# Nanobody design against a Helicobacter DUF2147 domain-containing protein

Target, a DUF2147 domain-containing protein from Helicobacter: MKKVLFLMIATLSLRAVDVDGFYKVPNFLMYKGAYVYAFNYHGQMLAYGVANLNNTPAKKDTCNPNKKLRTRSDKGVIFLKDLRISNTKLEGGISYNFQDCFQYYTKGEILQNGDLKLTFSLDSTFVFAKSVIWHRLSESEIKELHLEPFSFDEVIKTLQDK

Starting nanobody binder, numbered sequentially along the chain: QVQLQQSGGGLVQAGGSLRLSCAASGRTFSSYSFGWFRQAPGKEREFVGGINWDLGTTTYADSVRGRFTISRDDAKATVYLQMNSLKPEDTAVYYCATDDLSYSVTTIDGRLIWGQGTQVTVSS

All structures and outcomes here are computed rather than measured, and real binding may differ.

## Round 1: S33F and R111V

Binder S33 in CDR1 hydrogen-bonds to the backbone of target V127 and contacts F128. Binder R111 in CDR3 hydrogen-bonds to target Y104 and rests against L122. The S33F and R111V mutations severely compromise predicted affinity, and the variant finds no reliable placement. Both remove hydrogen-bonding groups, so either could be responsible. The starting sequence remains the working design.

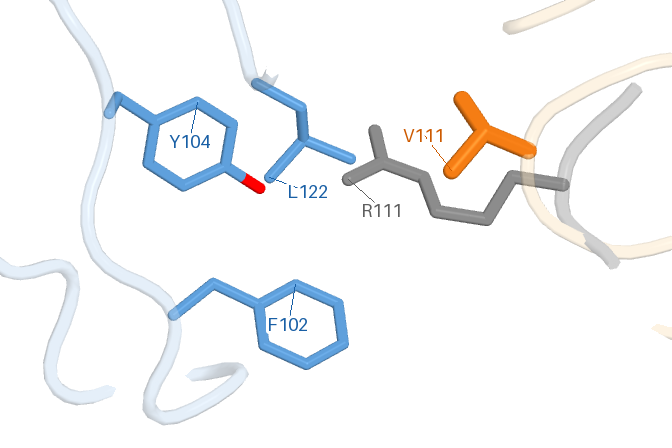
R111V overlaid on the earlier pose near target F102, Y104 and L122, with the old side chain gray, the new one orange and target residues blue. Each close-up shows one of several predicted models, with close polar atoms joined by dashes; the text counts only contacts that most of the models share.

## Round 2: D54E and L101F

Binder D54 in CDR2 hydrogen-bonds to the backbone of target S131, while binder L101 in CDR3 only grazes target M30 and K130. In terms of predicted binding, D54E with L101F is an improvement, and both are kept.

E54 retains the hydrogen bond and reaches target K130, and F101 lies against target L29, M30 and K130. Elsewhere, binder R111 gains a salt bridge to target D100. Three contacts lapse: binder N52 to the target F126 backbone, D99 to target K130, and T106 to target F102. The longer acid and broader ring may fill the interface better, though their contributions cannot be separated.

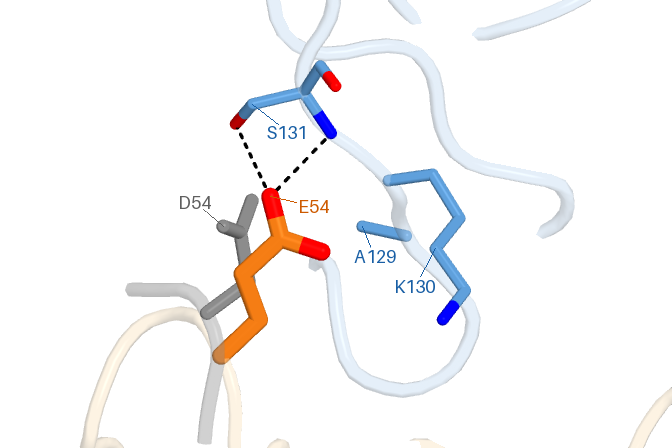
D54E beside target A129, K130 and S131.

## Round 3: D99P and S104K

In CDR3, binder D99 sits against target F128, and binder S104 has no stable partner. Against the working design, D99P with S104K likely wins on binding, and both carry forward.

P99 stays on target F128, while K104 makes no lasting contact at this stage. Binder F101 now also meets target L122, and binder R111 meets target F102. Proline may suit the aromatic neighbor better than a charged group and may stiffen the loop, but neither mutation is tested alone.

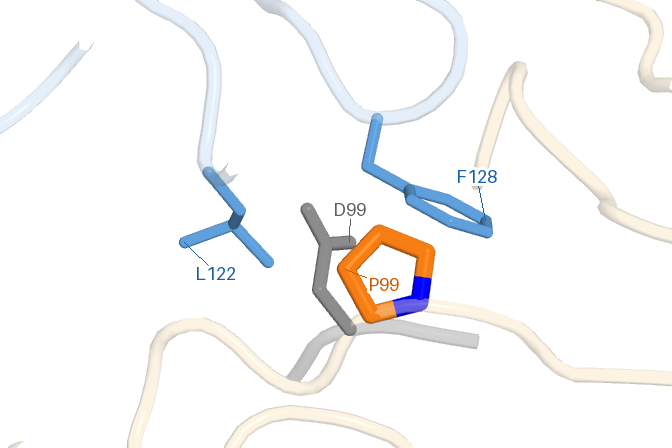
D99P with target L122 and F128.

## Round 4: R111W

Binder R111 now forms a salt bridge with target D100, hydrogen-bonds to Y104 and lies along F102 and L122. In this model, R111W appears to leave the binder far worse at binding, and it is rejected. No dependable complex emerges. Tryptophan offers nonpolar surface but probably cannot replace arginine's charge and flexible reach.

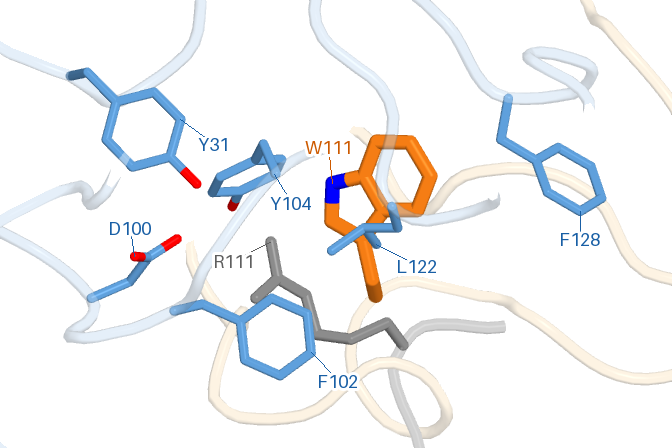
R111W among target D100, F102, Y104 and L122.

## Round 5: P99V and F101R

Binder P99 contacts target F128, and binder F101 contacts target L29, L122 and K130. Our model suggests that P99V with F101R greatly hinders recognition of the target, so both are discarded. The binding geometry becomes uncertain. Arginine would bring positive charge beside two leucines and a lysine, while valine could loosen the loop, and either might explain the loss.

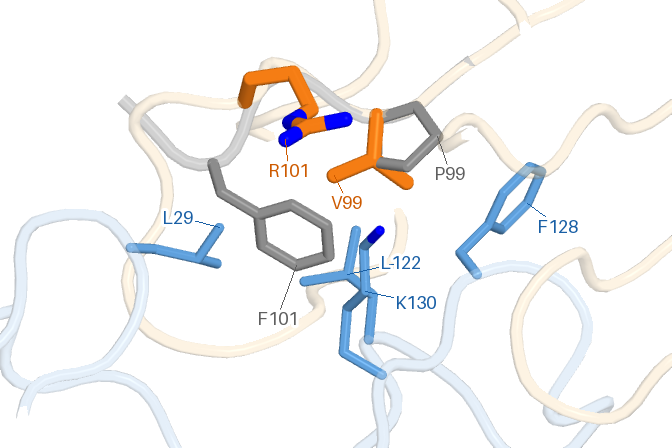
F101R and P99V superimposed on the earlier pose, with target L29, L122, F128 and K130.

## Round 6: I108L

Binder I108 in CDR3 rests on target L122 and D123. With I108L in place, the working design is predicted to be outperformed, and the mutation is adopted. L108 contacts only target L122. Moving the side-chain branch may ease the fit, but the contacts alone do not explain the gain.

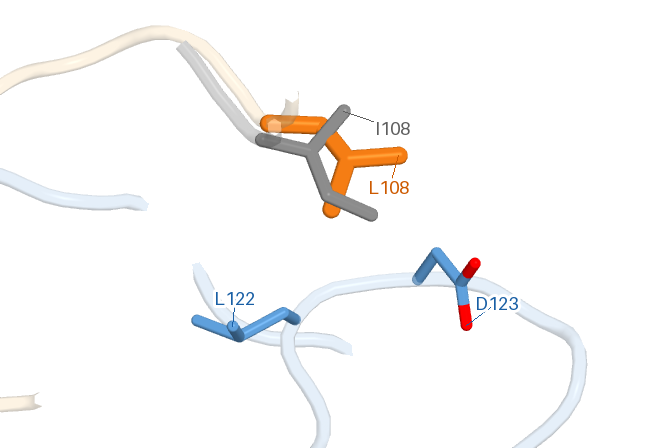
I108L next to target L122 and D123.

## Round 7: S31D

Binder S31 in CDR1 hydrogen-bonds through its backbone to target K130. The S31D mutation largely spares predicted affinity, and the working design keeps serine. D31 only brushes the lysine and forms no salt bridge, suggesting that a nearby opposite charge is not enough without suitable geometry.

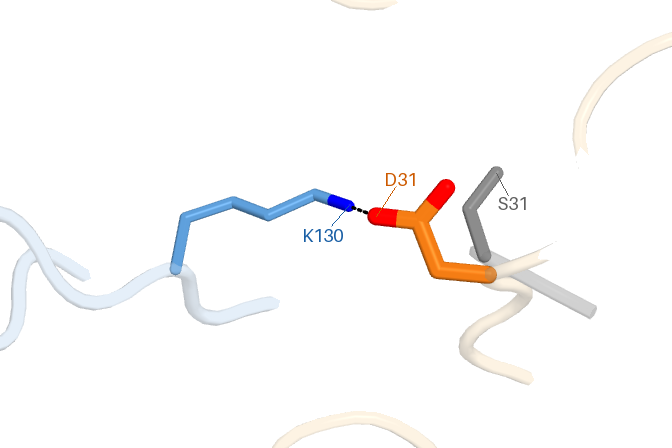
S31D near target K130.

## Round 8: E54N

By now, binder E54 both lies against target K130 and forms a salt bridge with it, while hydrogen-bonding to the S131 backbone. In terms of modelled binding, E54N is a large step backward and is dropped. N54 still touches target K130 but loses both polar interactions, probably because it is shorter and uncharged.

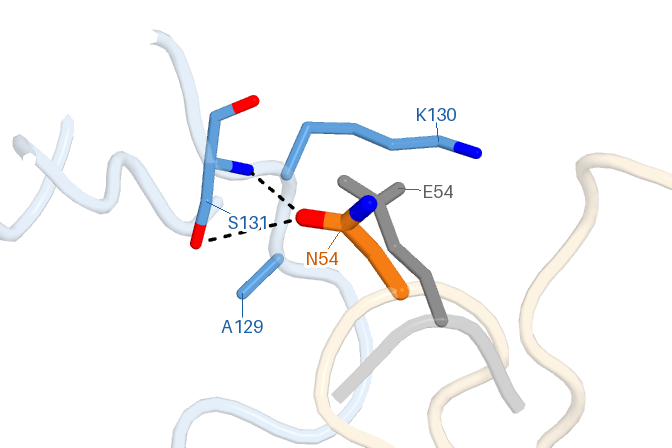
E54N alongside target A129, K130 and S131.

## Round 9: N52V and L112S

Binder N52 in CDR2 contacts target V127 and hydrogen-bonds to the backbone of V127 and A129. Binder L112 in CDR3 leans on target F128. Against the working design, N52V with L112S likely loses heavily on binding, and neither is retained. The model cannot settle on a complex. Valine lacks the hydrogen-bonding amide and serine offers little nonpolar surface, so both could weaken the hold on this target loop.

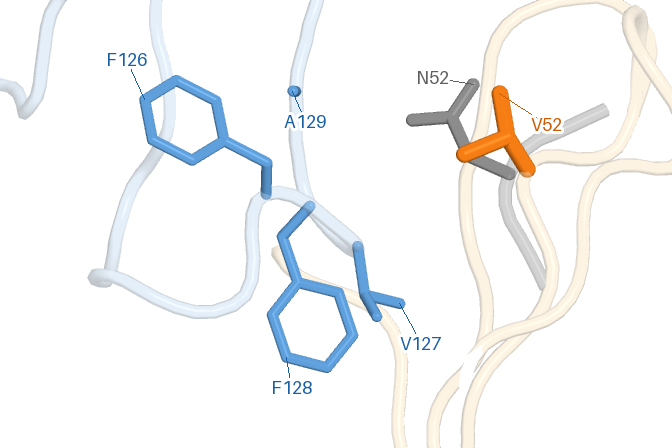
N52V placed on the earlier pose, with target F126, V127, F128 and A129.

## Round 10: K104Y and R111W

Binder K104 has come to contact target D100 and hydrogen-bond to the target Q99 backbone. Binder R111 still engages target D100, F102, Y104 and L122. In this model, K104Y with R111W appears to leave the binder much worse at binding, and the pair is set aside. No trustworthy placement results. R111W alone was already strongly unfavorable, so this round says little about K104Y.

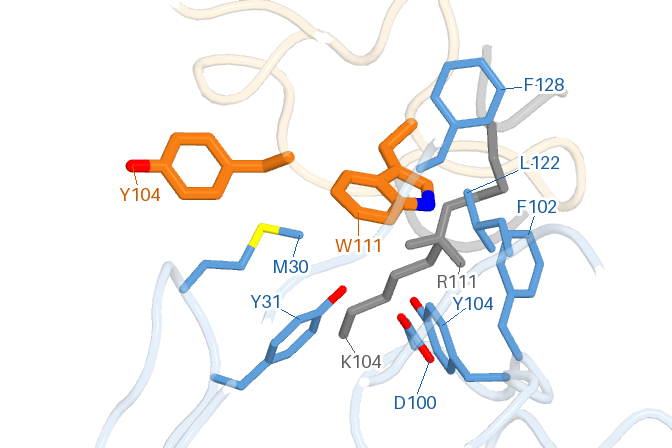
R111W and K104Y with target D100, F102, Y104 and L122.

## Round 11: Y32S, W53L and V105S

Binder Y32 in CDR1 and W53 in CDR2 make no persistent target contact, and binder V105 in CDR3 only skims target F102. Our model suggests that Y32S, W53L and V105S together enhance recognition, and all three enter the working design.

The new residues are just as peripheral. Binder N52 stops packing against target V127, and binder E54 loses its hydrogen bond to target S131. The contacts do not account for the improvement, though smaller side chains might let the loops settle more favorably.

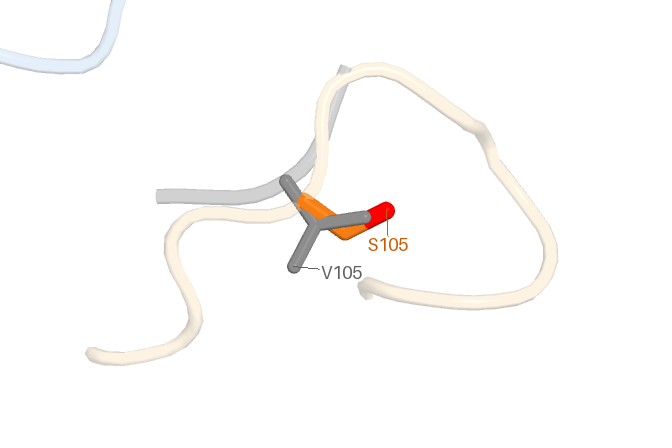
V105S, with no target residue close enough to be drawn.

## Round 12: T106S

Binder T106 in CDR3 lightly touches target P65, C101 and F102. With T106S, the working design is predicted to be roughly matched, and threonine stays. S106 grazes only target F102, so the lost methyl group seems to contribute little.

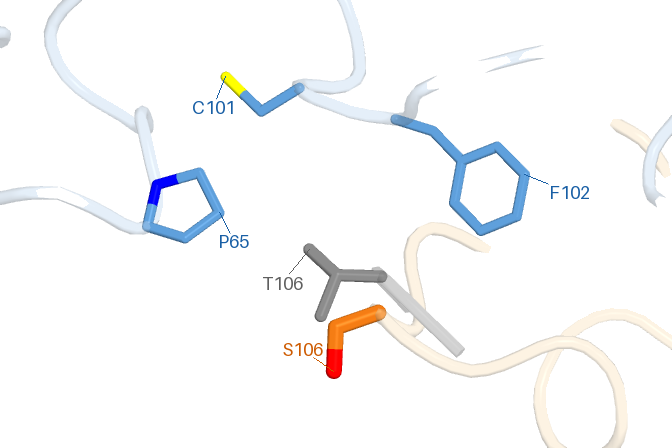
T106S near target P65, C101 and F102.

## Round 13: S33N, S102L and R111S

Binder S33 hydrogen-bonds to the target V127 backbone and fits against V127 and F128. Binder S102 in CDR3 makes glancing contact with target M30, and binder R111 holds target D100, F102, Y104 and L122. The S33N, S102L and R111S mutations sharply compromise predicted affinity and are not kept. The variant's position on the target is unresolved. Losing arginine could be sufficient, as round 4 suggests, leaving the other two effects unknown.

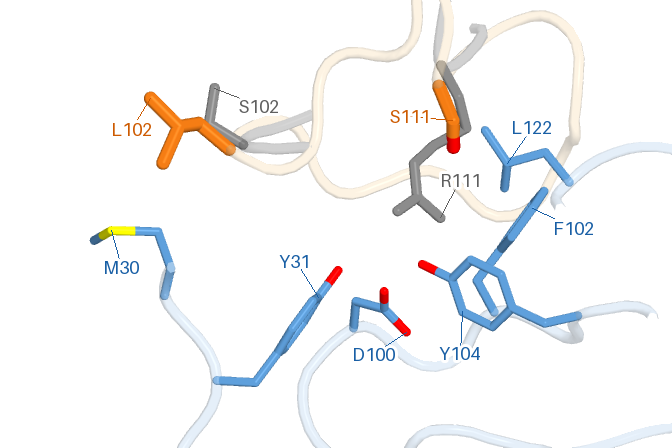
R111S and S102L with target M30, D100, F102, Y104 and L122.

## Round 14: R111Y

Binder R111 retains its salt bridge to target D100, its hydrogen bond to Y104 and its contacts with F102 and L122. In terms of predicted binding, R111Y is a major step backward, so arginine remains. No convincing complex forms. Tyrosine can pack and hydrogen-bond but, like every replacement tried here, lacks positive charge, which points to the salt bridge as important.

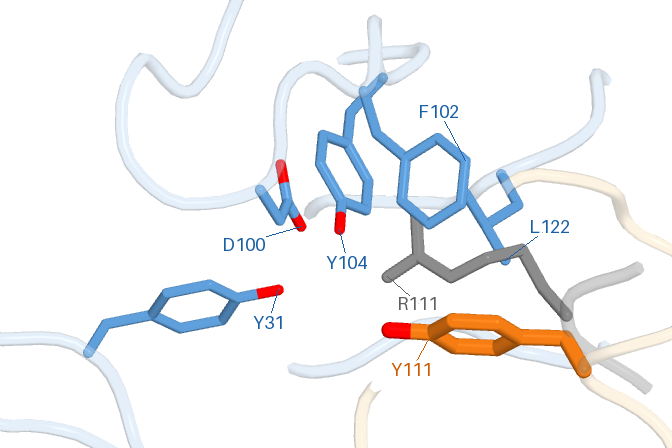
R111Y among target D100, F102, Y104 and L122.

## Round 15: S33T and L112E

Binder S33 touches target V127 and F128 and hydrogen-bonds to the V127 backbone, while binder L112 also contacts target F128. Against the working design, S33T with L112E likely loses on binding by a wide margin, and both are rejected. The predicted arrangement is unreliable. Glutamate would place a charge against the phenyl ring, and threonine's extra methyl could crowd the loop, but neither effect is isolated.

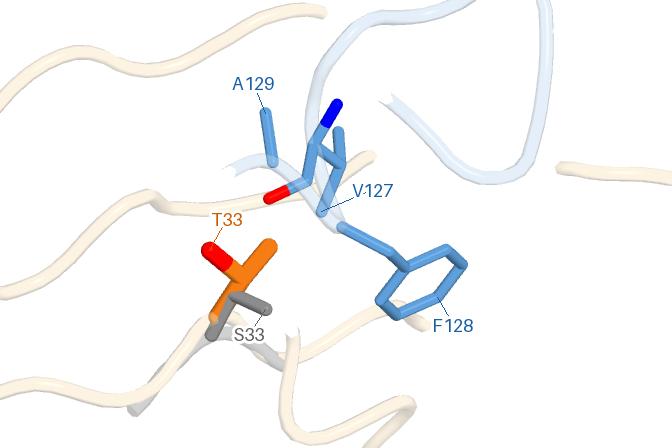
S33T overlaid on the earlier pose beside target V127, F128 and A129.

## What the predictions favor

The best design comes from round 11 and carries Y32S, W53L, D54E, D99P, L101F, S104K, V105S and I108L. It is predicted to bind far better than the starting nanobody, with a confidently modelled interface.

Final sequence: QVQLQQSGGGLVQAGGSLRLSCAASGRTFSSSSFGWFRQAPGKEREFVGGINLELGTTTYADSVRGRFTISRDDAKATVYLQMNSLKPEDTAVYYCATPDFSYKSTTLDGRLIWGQGTQVTVSS

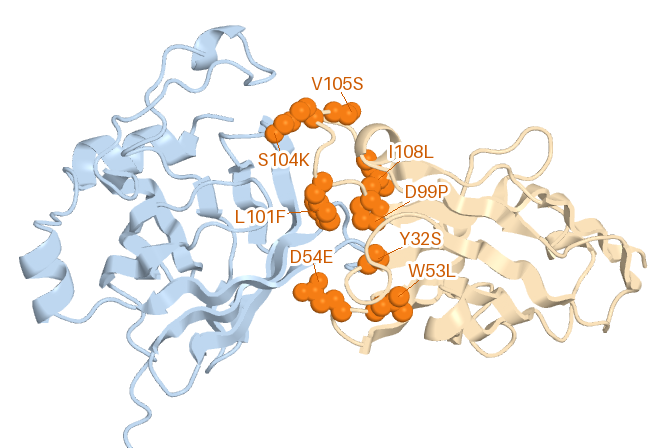
The final complex, with the target pale blue, the binder pale orange and side chains that differ from the start as orange spheres.

The predictions favor a nonpolar cradle for target F128, built from binder P99, L112 and framework F37, with framework F47 covering target T125 and V127. Small polar side chains, binder S33 and N52, hydrogen-bond to that loop's backbone. Binder F101 spans target L29, L122 and K130, and L108 adds nonpolar contact at target L122.

Two charge pairs have the most direct support from single mutations. Binder position 54 favors a long acid to reach target K130. Binder position 111 favors arginine, which pairs with target D100 while engaging F102, Y104 and L122. Binder positions 31 and 106 tolerate the changes tried, and smaller residues at 32, 53 and 105 are favored as a group.

The predictions argue against removing either charge, even in exchange for an aromatic ring at 111. Less certainly, because these mutations come only in combinations, they disfavor enlarging binder S33, making position 52 nonpolar, or putting charged or polar residues in place of binder F101 and L112.